Side-chain requirements of a minibinder against a bacterial cupin domain

The target, a bacterial cupin type-2 domain-containing protein, had the sequence: MKTPSIRRVVTGHDDQGKAIVKIDEVCTHFKEGRPNGQICNIWTTDTAPADNSSQDDKGQRPGKFTMIENGTVFRILDFHPGVEQRVHRTDSIDYIVVMSGEIDMELESGEEVHLKQGDVMVQRGTVHNWINRGTEPCVMAVILIHANPVQAGGKTLNAFG

The starting design, an 84-residue minibinder, had the sequence: SMQKLSPAQDKRRQRQMKQLAKAHQRVRDLLTAATPGKDSDKFGKAMNNVFAIQRMLKAGSKNYKKINSLFKSLYKLIEIIAAS

A model of the two together, with the target as the first chain:
């Protein structure tokens, strides 16, 4: 699977406390999350407020996760045509920007929204699925921020998938 | 290849599609109301089938073998979820 060229630039501080560029690279750490879909983490946090004093590359956080309790995940999704379905709910609020290509977002009602380059959306803990019906990859920037489970319809809507 | 159906066979098939759509709605409502619990991955797989059946029914798909296979898998997943 061909990977998109994504440059990440991460600032930090030298040992004197002066602002510097800590990371400036084309990402090489894309991982296949599902057939025809791959993921690259740009940055993560696991405390609120975030810890900007750590010297670790939080974009290389090990393990398999979608959201981080009390934290954030900033990632690139690269969904090729025929990306495997994954109907899910996450305990997060997700800020999403379509960087290139097109994709359909499908809700449990069967309602769909077609998104193209430059479109933005917010996923508010809703059950959904992504469908790439096109011929080209769709690249999205996604920021997942830990959120309380949704209360609606007289019940708690739990995460799954 | 698909064989041409008589008017009577076609009407019987239409009744079957209506029954499948009603069964799908009942299962969708059941899963929407349920709590995923410990079997979050199996609940996700059940919901994959719910969405897939919905797409096929909305498209007017006549692939009844595939639709019934998805239902069979879905019912099996629901039994596992209910037993947990």

The site lay largely on target loops, including Gln85 to Val87 and Lys155 to Gly161, together with the stretches Glu106 to Gly110 and Val127 to Asn129. The binder met it mainly through its second helix, with further contacts from its first helix and the connecting loop. All structures and binding changes described here were predicted by computation, and none was measured. Each mutant was built from, and compared with, the best design up to that point, termed the parent sequence.

The first mutant combined A33Y, N48D and F51R. Binder Ala33 had grazed target Lys155, while on the second helix Asn48 had hydrogen-bonded to the target's Val87 backbone and Phe51 had nestled among target Val87, Glu106 to Glu108 and Val127 to Asn129. The predicted effect on binding was strongly unfavorable. No reliable pose emerged. Burying a charge at position 51 was a plausible cause, although the edits could not be separated.

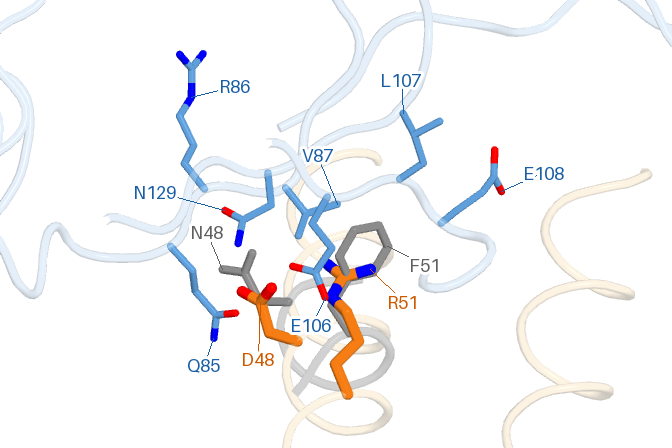
F51R and N48D laid onto the parent's pose near target Gln85, Val87 and Glu108, with old side chains in gray, new ones in orange and target residues in blue. Each close-up shows one of several predicted models, with close polar atoms joined by dashes; the text counts only contacts that most of the models share.

F51H alone exchanged the phenyl ring lying against target Val87 and Leu107 for an imidazole. This mutant was predicted to engage the target far less strongly than the parent sequence did. It could not be placed with confidence, which suggested that a smaller, more polar ring suited this partly hydrophobic patch poorly.

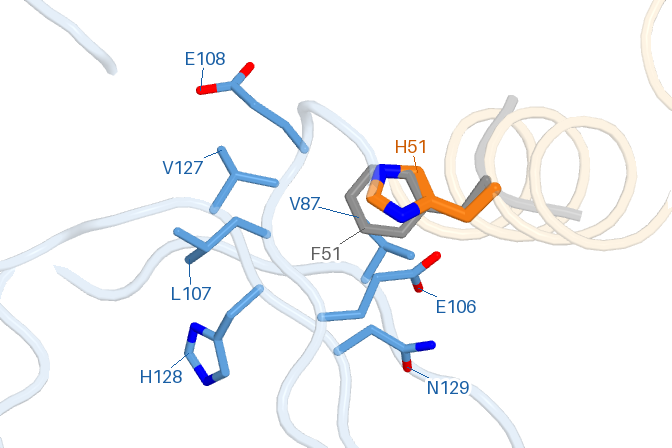
F51H among target Val87, Leu107, Val127 and Asn129.

T32D altered a first-helix threonine that had hydrogen-bonded to target Glu108 and, through its backbone, to Lys155. The edit was expected to strengthen the complex and was carried forward. Asp32 lost both bonds and sat near the like-charged Glu108, while binder Arg55 gained packing on target Ile131 and approached Arg133. These contacts did not explain the gain.

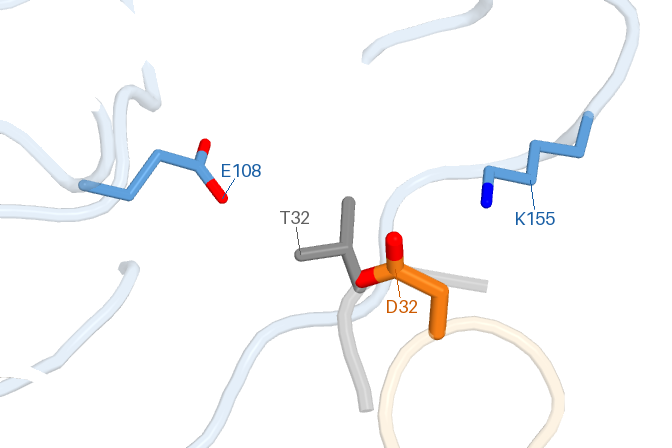
T32D beside target Glu108 and Lys155.

F51Y added a hydroxyl to the binder ring seated among target Val87, Leu107 and Val127. Its computed effect on binding was highly unfavorable. Tyr51 hydrogen-bonded to the target's Glu108 backbone but lost Val127 and His128, and binder Arg55 and Lys58 also gave up contacts. The hydroxyl probably kept the ring from seating as before.

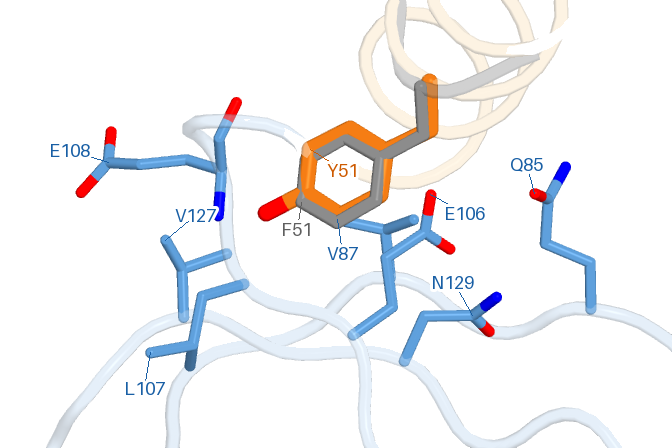
F51Y with target Val87, Glu106, Glu108 and Val127.

D32F replaced the binder aspartate lying close to target Glu108 with a hydrophobic ring. In the prediction, this mutant held the target less strongly than the parent sequence did. Phe32 only brushed target Glu108, Lys155 and Leu157, so it may have left a nonpolar surface exposed with little packing in return.

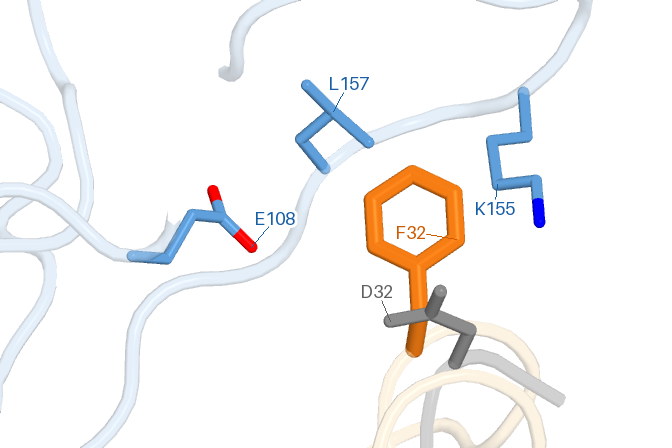
D32F near target Glu108, Lys155 and Leu157.

F43K changed a second-helix phenylalanine that had rested on target Phe160. The edit was expected to stabilize the complex, and it joined T32D in the parent sequence. Lys43 still lay against Phe160, presumably through its aliphatic stem. Binder His24 gained packing and a hydrogen bond with target Glu108, and the backbone of binder Leu31 bonded to target Asn158. Meanwhile, binder Asp32 no longer crowded Glu108, and Arg28 lost its bond to that residue's backbone. The benefit may have come from this resettling of the first helix.

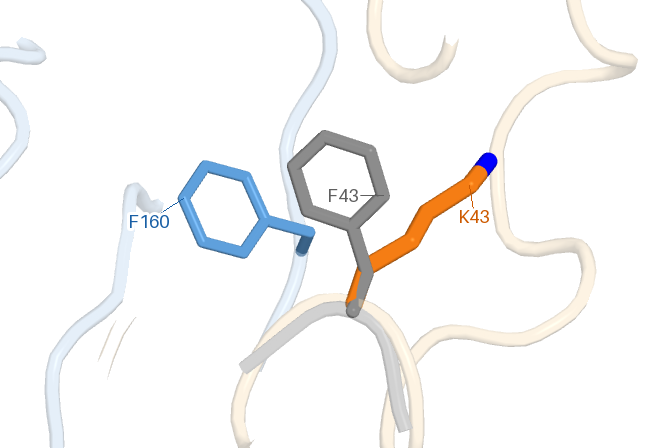
F43K next to target Phe160.

K58N shortened a second-helix lysine that had hydrogen-bonded to the backbone of target Gly110. The modelled effect on binding was very unfavorable. Asn58 bonded instead to the backbone of target Ser109, and the recently gained contacts of binder His24 and Leu31 disappeared. Asparagine probably lacked the reach to preserve the original arrangement.

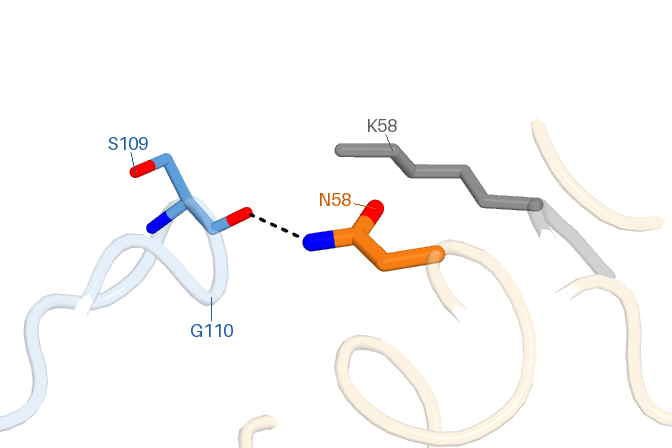
K58N near target Ser109 and Gly110, with the old binder laid onto the new pose.

The next mutant carried D29N, N48I and F51L. Binder Asp29 had skimmed target Lys155, Asn48 had touched target Gln85 and bonded to the Val87 backbone, and Phe51 had filled its usual patch. Engagement was predicted to be much weaker than with the parent sequence. Asn29 behaved like the aspartate, but Ile48 merely packed against Val87, and Leu51 reached only target Val87, Glu106 and Glu108. Both the missing hydrogen bond and the reduced packing could have contributed.

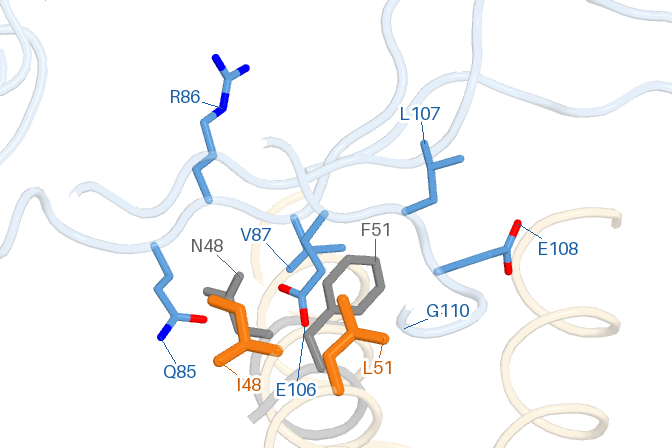
F51L and N48I facing target Gln85, Val87, Glu106 and Glu108.

K43H put a ring back in place of the binder lysine resting on target Phe160. The edit was expected to weaken the complex. His43 kept that contact, but the His24 and Leu31 bonds were lost and binder Asp32 again approached target Glu108. Histidine thus resembled phenylalanine here, supporting the inference that position 43 acted through the placement of the first helix.

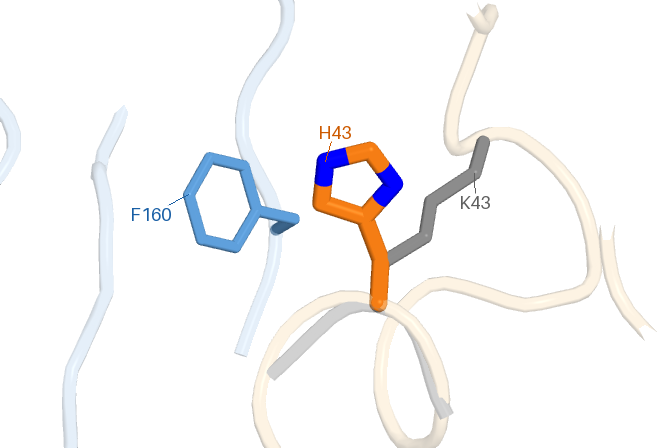
K43H beside target Phe160.

M47L, N48H and Q54F were introduced together on the second helix. Met47 had packed against target Val87 and Phe160, while binder Asn48 and Gln54 had bonded to the target backbone at Val87 and Glu108, respectively. Their joint effect on predicted binding was severely unfavorable. No trustworthy pose was obtained, so the loss of those backbone bonds remained only a possible explanation.

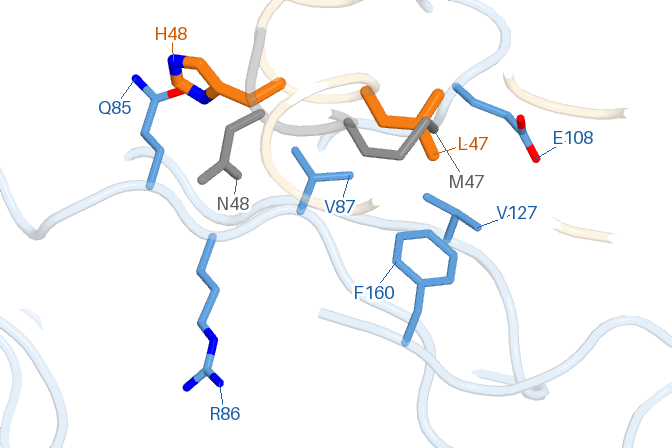
M47L and N48H near target Gln85, Val87 and Phe160.

Another mutant combined M47V, F51H and Q54W, altering the methionine spanning target Val87 and Phe160, the ring on target Leu107 and the glutamine bonded to target Glu108. It was computed to bind far less strongly than the parent sequence. Its placement was again uncertain. F51H had been damaging alone and might have sufficed, so little could be concluded about the other edits.

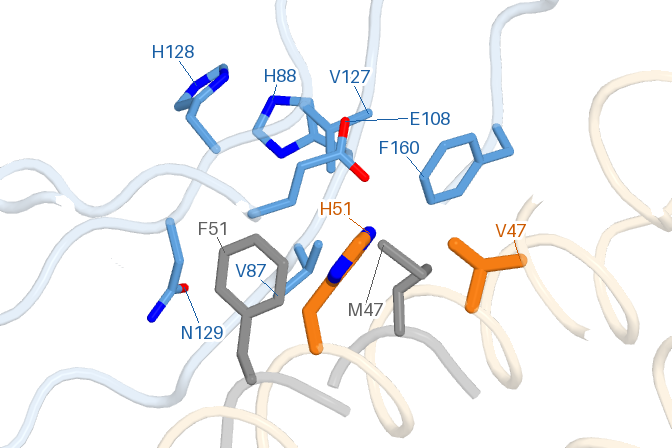
F51H and M47V laid onto the parent's pose near target Val87, Val127 and Phe160.

R55V removed a second-helix arginine that had formed a salt bridge with target Glu106, hydrogen-bonded to Gln85 and packed against Ile131. A much weaker complex was expected. Val55 made only glancing contact with these residues. Binder Gln54 and Lys58 took up interactions with Glu106, but apparently could not replace a long, positively charged side chain at position 55.

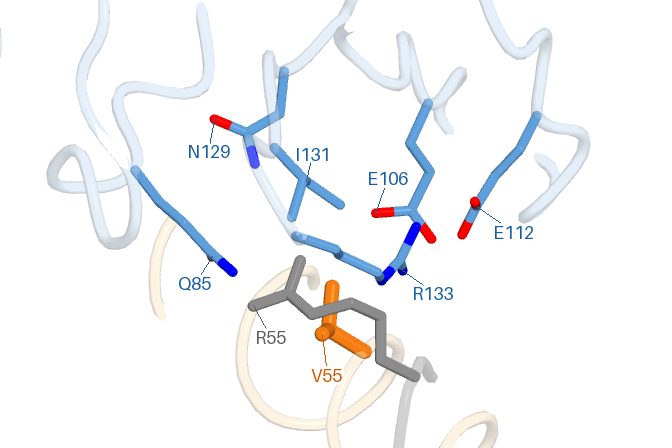
R55V with target Gln85, Glu106, Ile131 and Arg133.

D32Y replaced an aspartate that, in the current parent sequence, packed against target Lys155 and formed a salt bridge with it. The predicted effect on binding was essentially null, and Asp32 was retained. Tyr32 lay against target Lys155 and Leu157 and hydrogen-bonded to Arg89. These contacts may have offset the lost salt bridge; phenylalanine, tried in an earlier parent, had no hydroxyl to offer.

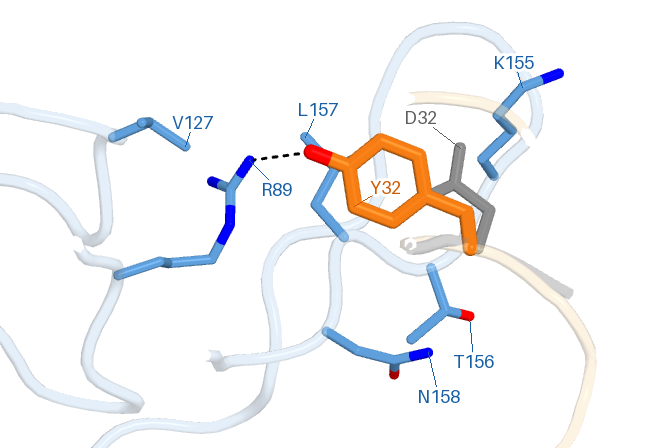
D32Y among target Arg89, Lys155 and Leu157.

F51W enlarged the binder ring that contacted target Val87, Glu106 to Glu108 and Val127 to Asn129. The mutant was modelled as engaging the target far more weakly than the parent sequence did. Trp51 touched the same residues, but binder His24 lost target Glu108 and binder Leu31 lost its bond to target Asn158. The bulkier ring may have fitted only at the expense of the first helix.

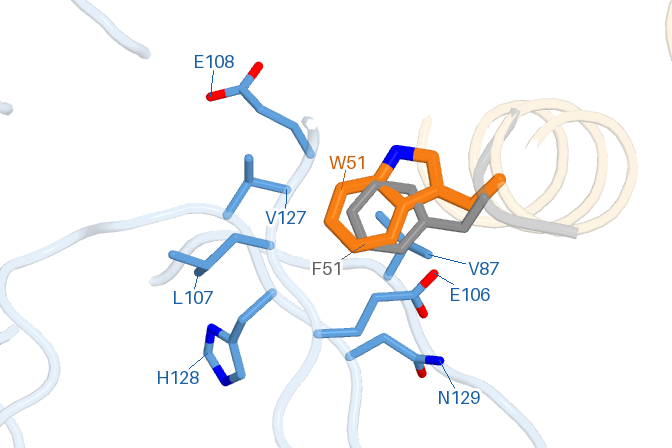
F51W against target Val87, Leu107, Val127 and His128.

L31Y, N48V and K58Y were then combined. Binder Leu31 had touched target Phe160 and bonded through its backbone to Asn158, while binder Asn48 and Lys58 had bonded to the target backbone at Val87 and Gly110. The edits were expected to weaken the complex greatly. Tyr31 and Val48 kept packing on Phe160 and Val87 without the hydrogen bonds, and Tyr58 bonded to the backbone of target Ser109. That switch echoed K58N, although no single edit could be blamed.

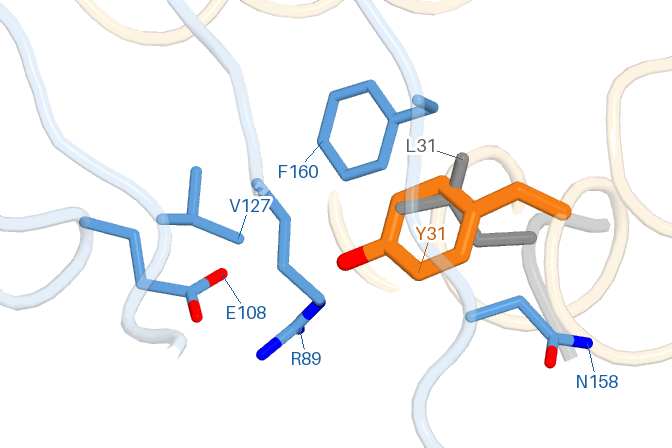
L31Y near target Asn158 and Phe160.

Q16R, A34S and Q54R were made together. Binder Gln16 had no persistent target contact, the loop residue Ala34 had grazed target Asn158, and Gln54 had bonded to the target's Glu108 backbone and touched Gly110. The computed effect on binding was favorable, and all three edits were carried forward. Arg54 formed a salt bridge with target Glu106, bonded to the Leu107 and Glu108 backbones and packed against Glu108 and Gly110. As Arg16 and Ser34 made no lasting contact, the match of Arg54 to this acidic stretch was the likeliest cause, though no mutant isolated it.

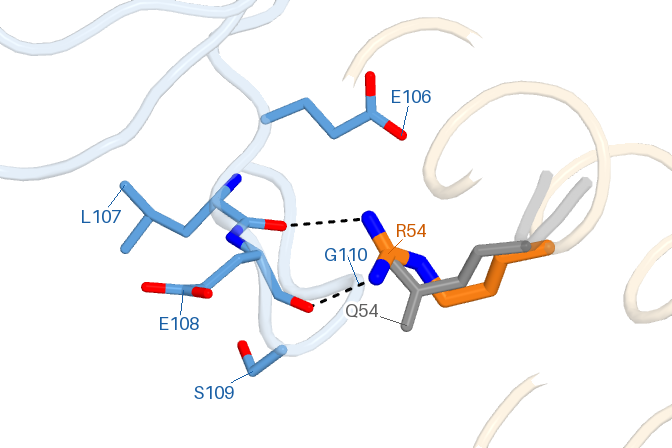
Q54R alongside target Glu106 to Gly110.

N48E lengthened and charged the binder asparagine that now packed against target Gln85 and Val87 and bonded to both backbones. This mutant was predicted to engage the target about as strongly as the parent sequence did, and Asn48 was kept. Glu48 preserved the bond to the Val87 backbone and added packing on target Arg86, suggesting that another polar side chain could serve here.

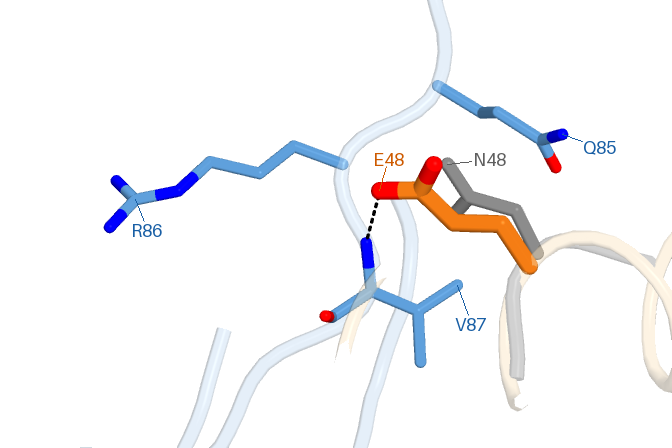
N48E beside target Gln85, Arg86 and Val87.

The best design overall carried Q16R, T32D, A34S, F43K and Q54R. It was predicted to bind far better than the starting design, with a confidently modelled interface, and had the sequence: SMQKLSPAQDKRRQRRMKQLAKAHQRVRDLLDASTPGKDSDKKGKAMNNVFAIRRMLKAGSKNYKKINSLFKSLYKLIEIIAAS

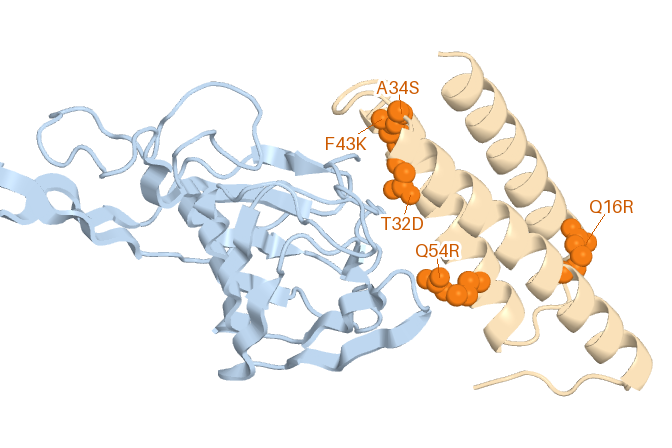
The whole final complex, with the target in pale blue, the binder in pale orange and side chains that differ from the start as orange spheres.

Taken together, the predictions favored a binder whose second helix set phenylalanine at position 51 against target Val87, Leu107 and Val127. Around it they favored long, positively charged side chains: arginine at 55 and probably at 54 to pair with target Glu106, and lysine at 58 to reach the target's Gly110 backbone. Position 48 accepted asparagine or glutamate, each bonded to the target's Val87 backbone, while Met47, never edited alone, bridged target Val87 and Phe160. Lysine was preferred at 43, and aspartate or tyrosine served at 32 near target Lys155. The changes most clearly disfavored were a more polar or larger ring at 51 and short, neutral side chains at 55 or 58, with smaller predicted penalties for phenylalanine or histidine at 43 and for phenylalanine at 32.